# Two Helices on an Acidic, Greasy Surface: A Minibinder for YbeY

The target was the bacterial endoribonuclease YbeY, an enzyme involved in ribosomal RNA maturation. The site combines two kinds of surface that ask for different partners. Phenylalanine, valine and leucine side chains offer greasy patches, while many aspartates and glutamates crowd around them, with a histidine and an arginine close by. A binder must cover the first without mishandling the second. The starting design, a 72-residue minibinder, met this site with two helices.

Structures and outcomes alike were computed: a model's judgement of each predicted interface, not a laboratory test, decided every verdict below.

Target sequence: MKTDSSILQLFNESDEKVPLSRSKAESILKIISDKEGVSFSLVELVFVSEQEIVRINKEHLNRYYVTDIISFRYDDEPGSKGNDEIEGTLFCCAPRIIEQSAEFKEPVEREFQRIFIHGLLHLIGYEDSSDKEKEAMTELENKYLALAEANK

Starting binder sequence: NRLKREIKILLIYATLLYIAMERLVKAVEDLRDGKDPEKAIEEIIEAAENIEYFSERFREQARKVREELEKQ

The predicted pose of the binder on its target:
């Protein structure tokens, strides 16, 4: 590991151009870290193809469909204990996110940011299993999108 | 189970290596076939850098798995 001066490791393993810059992603990470009172030590943000997201879903979660994001948290105590030194990998399906932006009639850049925010919130311990949890997740996503837009 | 968790993480890094290696091979094939060679060479370099990172993470994780095995 080189002198690890960067928490965010960003990889594009898809065939798509990913409209989320390192600087914007780092800004989002800092905003969320500050507002949620958490500390990340490593976030691997990996954009992959539909074929790869299905493979990951099948191999690691026993699921057989395309999804926009899969998150894995690595530290010992996910959720309430893990407010410091959060480590994880976010696998993001770039072509699915592009399709979602068109479906929602949102700028593609905004949808990539939303999915990244969604993944970070999952790493922190937010869930979206119930309708109430989904509403809370959506509210947080909208909050952080607005903050990211306001921050130059 | 700590050991099972560490092996799961090891498998995730193996998956990341596999993805990066697949992209490397495809990019070399594109270069061989004359398909956008300037883009292909940039993809080769990027894939090589990603393989280096994931390999380092994989080796670190393999050492953690070895430590857990020694606790058996």

Every swap below was made in the binder. Each trial was compared with the parent, the best design so far.

## Trial 1: R2Y, Y13F, R57K, E60K

Together, these four swaps were predicted to be strongly deleterious, and the starting design remained the parent. On helix 1, Tyr13 had hydrogen-bonded to target Glu44 and packed against Glu44 and Tyr74; Phe13 kept only the Tyr74 contact. Lys57 on helix 2 preserved the salt bridge to Glu44, Tyr2 made only a faint contact with target Glu77, and residue 60 had no steady contact before or after. Loss of the polar hydroxyl beside Glu44 probably contributed, though the swaps were not separated.

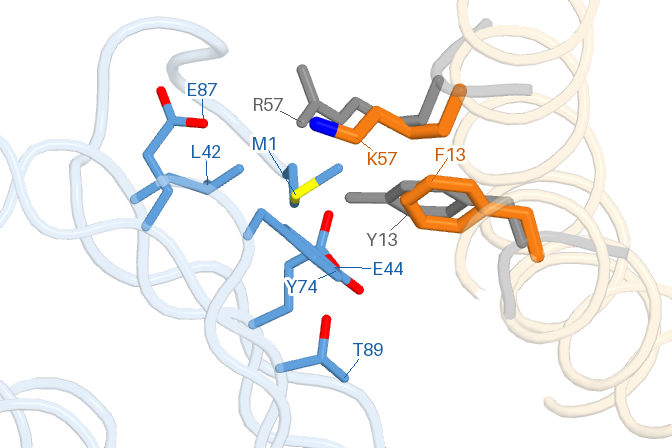
Close-up of Y13F and R57K, with the old side chains gray, the new ones orange and target residues including Glu44, Tyr74 and Glu87 blue. In every panel, a dashed line is a polar contact in that particular model; the discussion ignores those that don't recur across predictions.

## Trial 2: L16M, Y18S, E22L, Y53F

This set scored far below the parent, which stayed in place. On helix 1, Met16 gave up Leu16's contact with target Val46 but still met Phe91. Ser18 exchanged Tyr18's packing on target Arg55 for a hydrogen bond, and Leu22 lost Glu22's salt bridge to that same arginine. On helix 2, Phe53 still packed on target Gln9 and Phe11 but lost the contact and hydrogen bond to Glu44. Removing polar groups that faced charged residues may explain part of the drop; no single swap can be blamed.

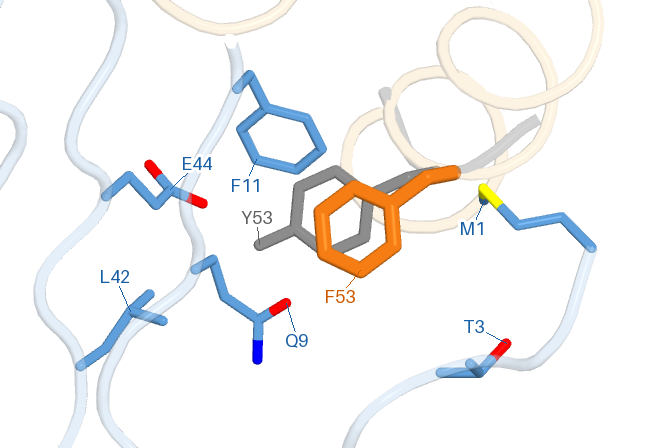
Close-up of Y53F beside target residues Gln9, Phe11 and Glu44.

## Trial 3: R5Y, E46T

The pair was predicted to be neutral, so the parent was unchanged. Near the start of helix 1, Arg5 had formed a salt bridge with target Asp76 and a hydrogen bond to the backbone of Tyr74. Tyr5 instead hydrogen-bonded to the backbone of target Arg73 and Asp75 and packed on Pro78. Residue 46, on helix 2, went from a marginal contact with target Asn12 to none. The new polar and packing contacts of Tyr5 may have offset the lost charge pairing.

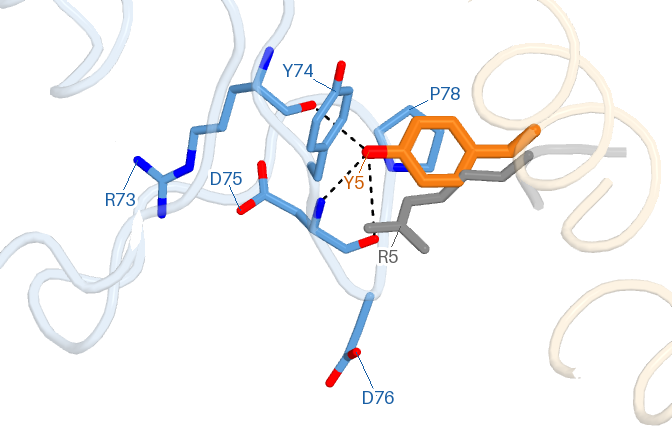
Close-up of R5Y beside target residues Arg73, Tyr74, Asp75, Asp76 and Pro78.

## Trial 4: Y13R, E56R

This double swap was predicted to be advantageous, and both changes were carried into a new parent. Tyr13 had offered target Glu44 a hydrogen bond; Arg13 formed salt bridges with both Glu44 and Glu87. On helix 2, Glu56 had packed on target Met1, whereas Arg56 packed on Asp4 and paired with its charge. Positive side chains plausibly suited these acidic neighbors better, but the trial does not show how much each swap contributed.

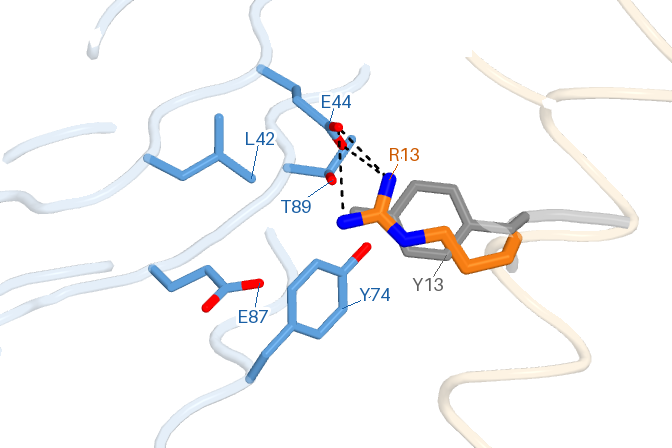
Close-up of Y13R beside target residues Glu44, Tyr74 and Glu87.

## Trial 5: R13D, Y18N, E22M, E49D

The four swaps were predicted to be severely damaging, and the parent stood. Asp13 replaced two salt bridges with a negative charge close to target Glu44. Asn18 and Met22 were left with only slight contact with target Arg55, Met22 having lost Glu22's salt bridge. Residue 49, on helix 2, touched nothing steadily in either version. Repulsion between like charges at position 13 is a likely contributor, although the other losses came with it.

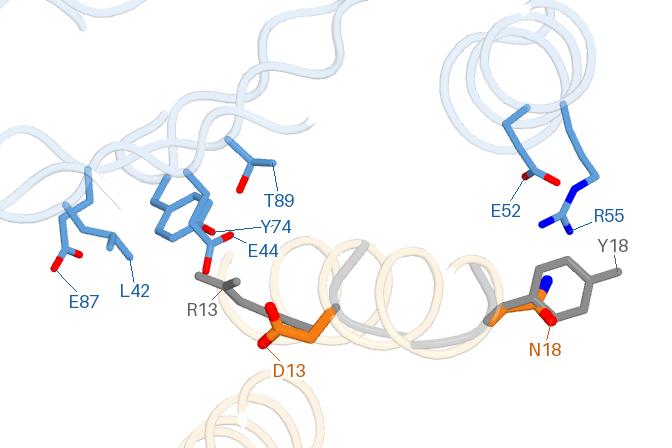
Close-up of R13D and Y18N, with target residues including Glu44, Arg55 and Glu87.

## Trial 6: N50Q, F54L

Scoring far below the parent, this helix 2 pair was not kept. Asn50 had packed on target Phe11 and hydrogen-bonded to Glu13; Gln50 held the packing but lost the hydrogen bond. Phe54 had also packed on Phe11, which Leu54 hardly reached. A smaller, non-aromatic side chain probably covered Phe11 less well, but the trial cannot separate that from the loss at position 50.

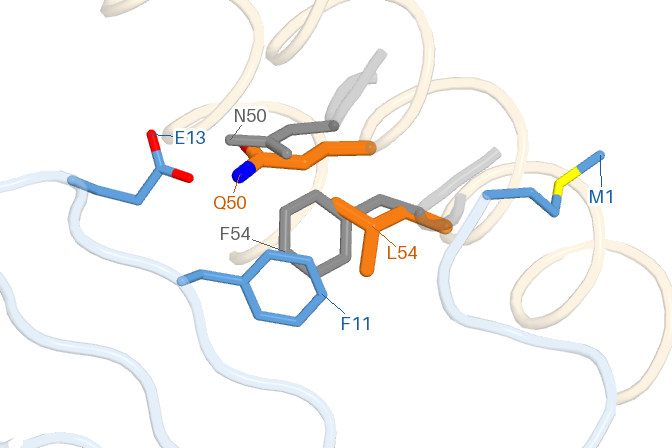
Close-up of N50Q and F54L beside target residues Met1, Phe11 and Glu13.

## Trial 7: T15Q, A20Y

These helix 1 swaps were predicted to be strongly deleterious, leaving the parent as it was. Thr15 had hydrogen-bonded to target His60, while Gln15 bonded to Glu59 instead. Ala20 had only grazed target Glu13; Tyr20 packed on both Phe11 and Glu13. The contact list alone does not account for so large a fall. Both new side chains were bulkier, and crowding is one possible reason.

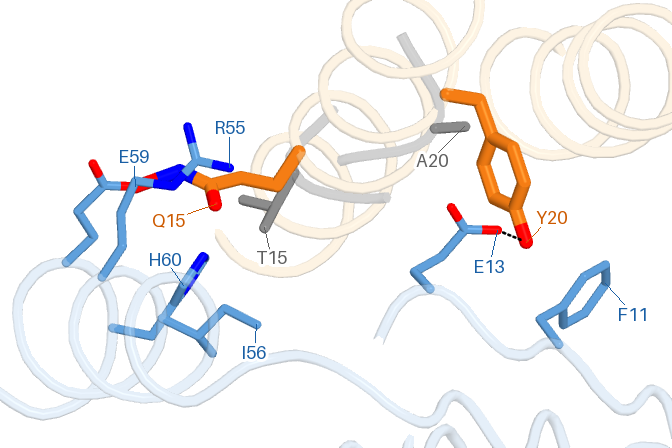
Close-up of T15Q and A20Y, with target residues including Phe11, Glu13, Glu59 and His60.

## Trial 8: T15S, Y18D, A20S, E22D

This helix 1 set scored above the parent, and all four swaps were carried forward. Ser15 kept the hydrogen bond to target His60, and Asp22 kept the salt bridge to Arg55. Asp18 gave up most of Tyr18's packing on Arg55. Ser20 gained a hydrogen bond to target Glu13, where Ala20 had made only marginal contact. That added polar group may have helped, but the benefit belongs to the set as a whole.

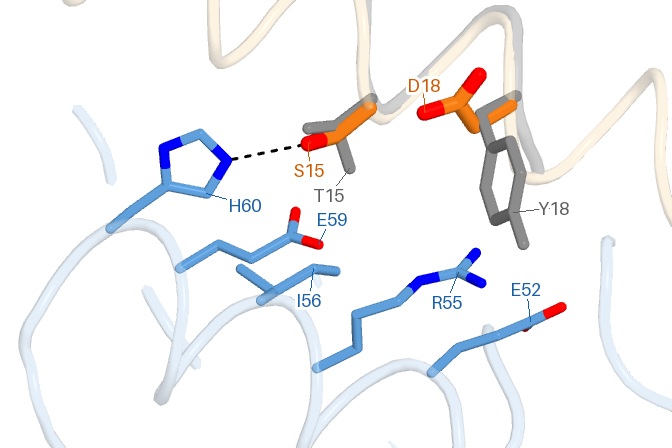
Close-up of T15S and Y18D, with target residues including Arg55, Glu59 and His60.

## Trial 9: L16W, E46S, Y53M, R56Y

The combination was predicted to be strongly damaging and was dropped. Trp16 packed on more of the target than Leu16 had, adding Phe11, Glu13 and Glu44 to Val46 and Phe91. On helix 2, Met53 lost Tyr53's contacts with target Gln9 and Glu44, and Tyr56 lost Arg56's salt bridge to Asp4. Ser46 made no steady contact. The extra reach of tryptophan evidently did not rescue the set; lost polar and charged pairings on helix 2 may have weighed against it.

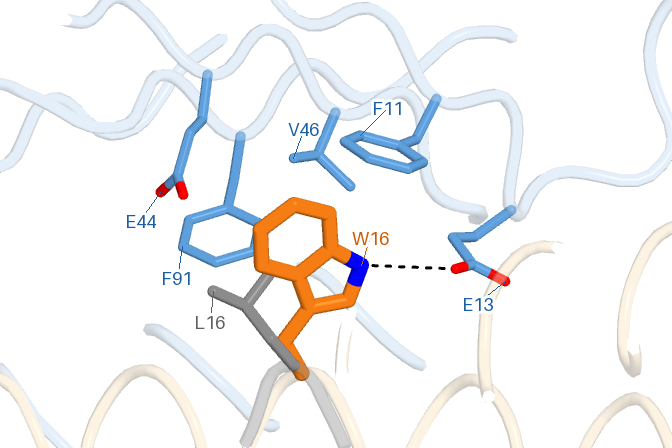
Close-up of L16W beside target residues Phe11, Glu13, Glu44, Val46 and Phe91.

## Trial 10: K4E, S55A

Both swaps together were tolerated, with no meaningful change, and the parent remained. Neither Lys4 on helix 1 nor Ser55 on helix 2 had a steady target contact, and their replacements made none. The neutral result is what one would expect of positions away from the interface.

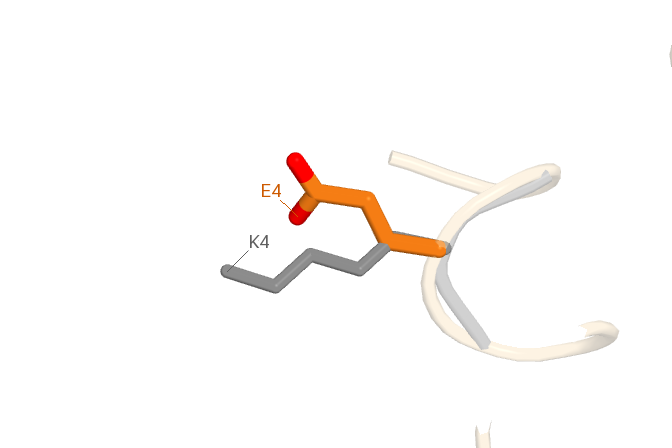
Close-up of K4E, where no target residue is close enough to be drawn.

## Trial 11: I9L, I12L, S20G, Y53F

This set was predicted to be strongly deleterious, so the parent was retained. Leu9 still packed on target Tyr74, and Leu12 still covered His60, Phe72, Tyr74 and Phe91. Gly20 lost Ser20's hydrogen bond to target Glu13, and Phe53 lost Tyr53's hydrogen bond to Glu44 while keeping its packing. Those missing polar interactions are the more visible losses, though subtler effects of the leucines cannot be excluded.

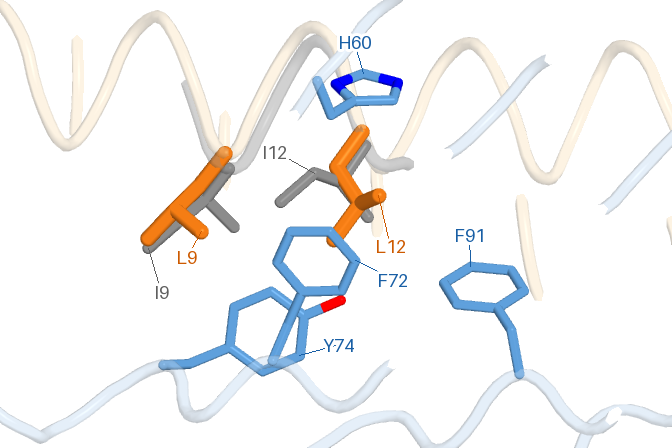
Close-up of I9L and I12L beside target residues His60, Phe72, Tyr74 and Phe91.

## Trial 12: E46D, R56K

The helix 2 pair was predicted to be neutral, and the parent held. Asp46, like Glu46, only brushed target Asn12. Lys56 lost Arg56's salt bridge to target Asp4, and unswapped Arg23 on helix 1 lost several contacts around Glu13, Ser14 and Asp15. Why these losses cost so little is not clear from the contacts.

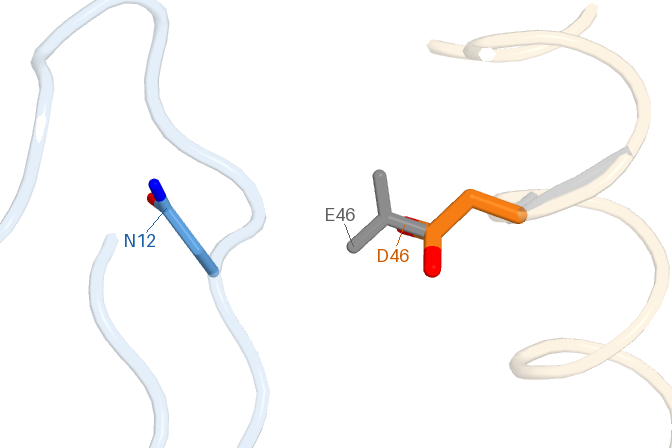
Close-up of E46D beside target residue Asn12.

## Trial 13: R57K, R59L

Scoring level with the parent, this pair was tolerated but not adopted. Arg57 on helix 2 had packed on target Leu42 and paired with Glu44; Lys57 made only faint contact with both. Residue 59 had no steady contact in either form. Keeping a positive charge near Glu44 may have limited the cost.

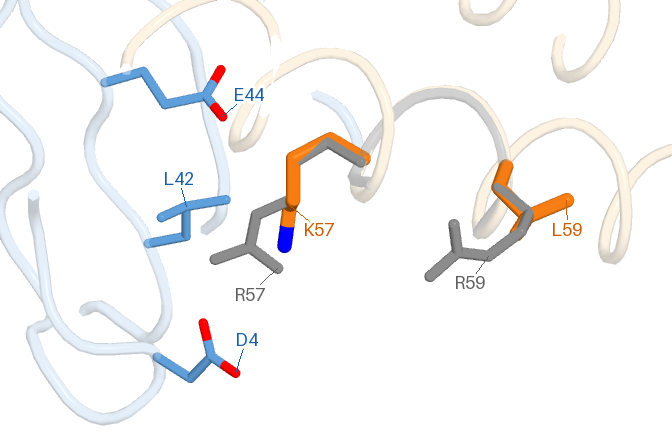
Close-up of R57K and R59L beside target residues Asp4, Leu42 and Glu44.

## Trial 14: D18S, R57K

Again the prediction was neutral, and the parent stayed. Asp18 had only skimmed target Arg55, and Ser18 made no steady contact. Lys57 once more weakened the contacts with Leu42 and Glu44. So little was at stake at position 18 that its change probably mattered little.

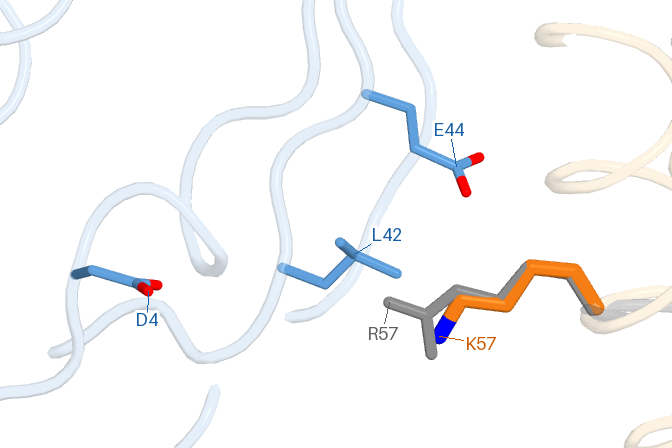
Close-up of R57K beside target residues Asp4, Leu42 and Glu44.

## Trial 15: R5K, R57K

Two arginine-to-lysine swaps, one on each helix, were predicted to be tolerated, without displacing the parent. Lys5 traded Arg5's salt bridge and packing on target Asp76 for a hydrogen bond to the backbone of Tyr74. Lys57 behaved as before. Both swaps conserved positive charge, a plausible reason for the level score.

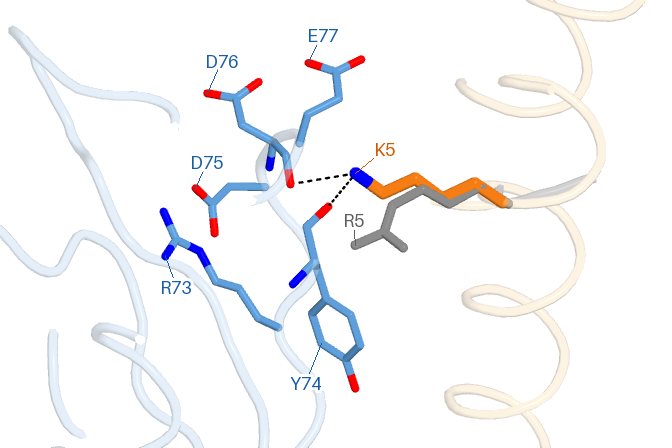
Close-up of R5K, with target residues including Tyr74, Asp75 and Asp76.

## Trial 16: R5D, D18E, S20T, R57W

This set scored far below the parent and was discarded. Asp5 replaced a salt bridge with a negative charge close to target Asp76, and Glu18 came near Glu59, another like charge. Thr20 kept the hydrogen bond to target Glu13. Trp57 still packed on Leu42 but lost the salt bridge to Glu44. New repulsion on an already acidic surface is the likeliest contributor, though the swaps were not tested apart.

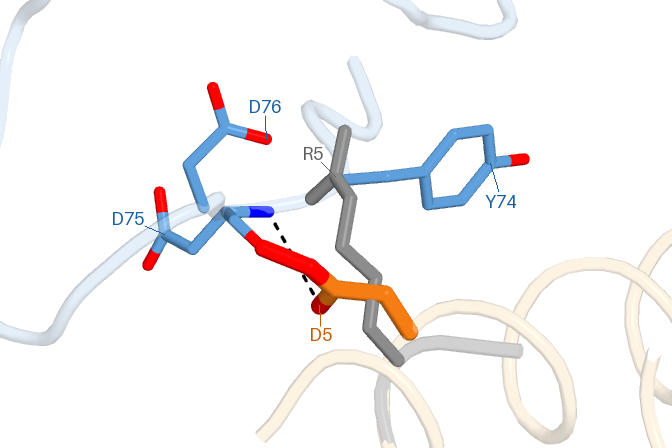
Close-up of R5D, with the old binder laid onto the new pose, beside target residues Tyr74, Asp75 and Asp76.

## Trial 17: R5K, K26R

The pair was predicted to be neutral, and the parent was kept. Lys5 again exchanged the Asp76 salt bridge for a hydrogen bond to the backbone of target Tyr74. Farther along helix 1, Lys26 had made no steady contact, while Arg26 formed a salt bridge with target Asp15. That gain may have balanced the loss at position 5.

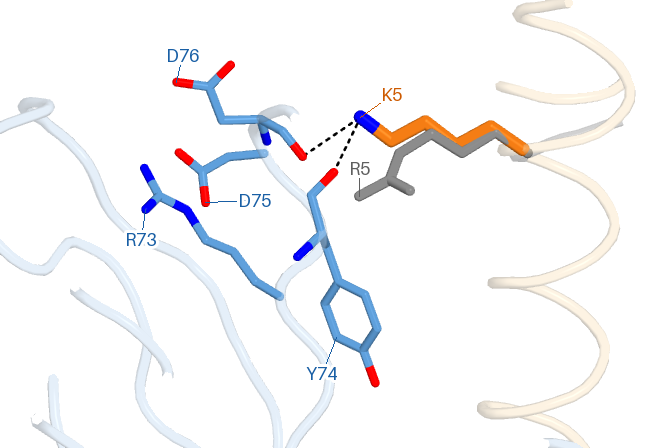
Close-up of R5K beside target residues Arg73, Tyr74, Asp75 and Asp76.

## The best design

The parent from the T15S, Y18D, A20S, E22D trial was never surpassed. It carried those four swaps plus Y13R and E56R, and was predicted to be better than the starting design.

Final binder sequence: NRLKREIKILLIRASLLDISMDRLVKAVEDLRDGKDPEKAIEEIIEAAENIEYFSRRFREQARKVREELEKQ

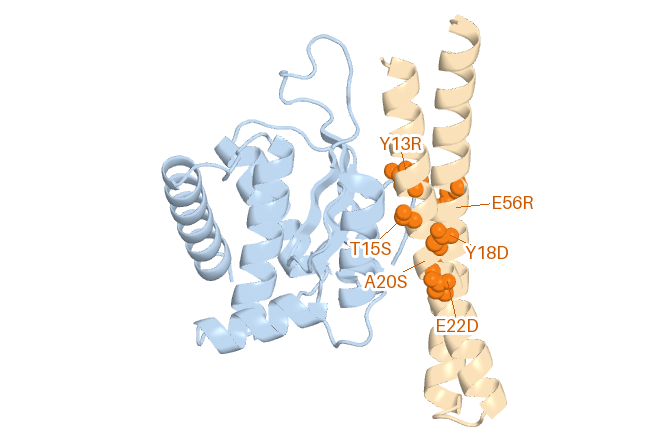
The whole final complex, with the target pale blue, the binder pale orange and the side chains that differ from the start shown as orange spheres.

## What this target wants from a binder

The predictions favor a greasy core bordered by matched polar and positive groups. On helix 1, Ile9, Ile12 and Leu16 cover target Tyr74, Phe72, Val46 and Phe91. On helix 2, Phe54 and Tyr53 cover Phe11, and Tyr53 also hydrogen-bonds to Glu44. Every replacement tried at these five positions sat in a losing set, so keeping them is the cautious choice, not a proven need for each.

Around that core, the target's acids favor positive partners. Arginine at 13 faces Glu44 and Glu87, and aspartate there fell in a losing set. Position 5 tolerated arginine, lysine or tyrosine, but its aspartate also came with a heavy loss. Lysine at 57 was tolerated in several pairs. Arginine at 56 arrived with a gain, yet lysine did as well without the salt bridge.

Small hydroxyl side chains look suitable at 15 and 20, near His60 and Glu13, while the larger pair tried there failed. An acid at 22 can pair with Arg55, the site's positive exception; greasy replacements appeared only in losing sets. Asparagine at 50 is worth keeping for its contacts with Phe11 and Glu13. Positions 4, 46, 55 and 59 seem free to serve other needs.

Above all, the predictions advise against placing negative charge beside the target's acids, and against assuming that a larger side chain with more contacts makes a better interface.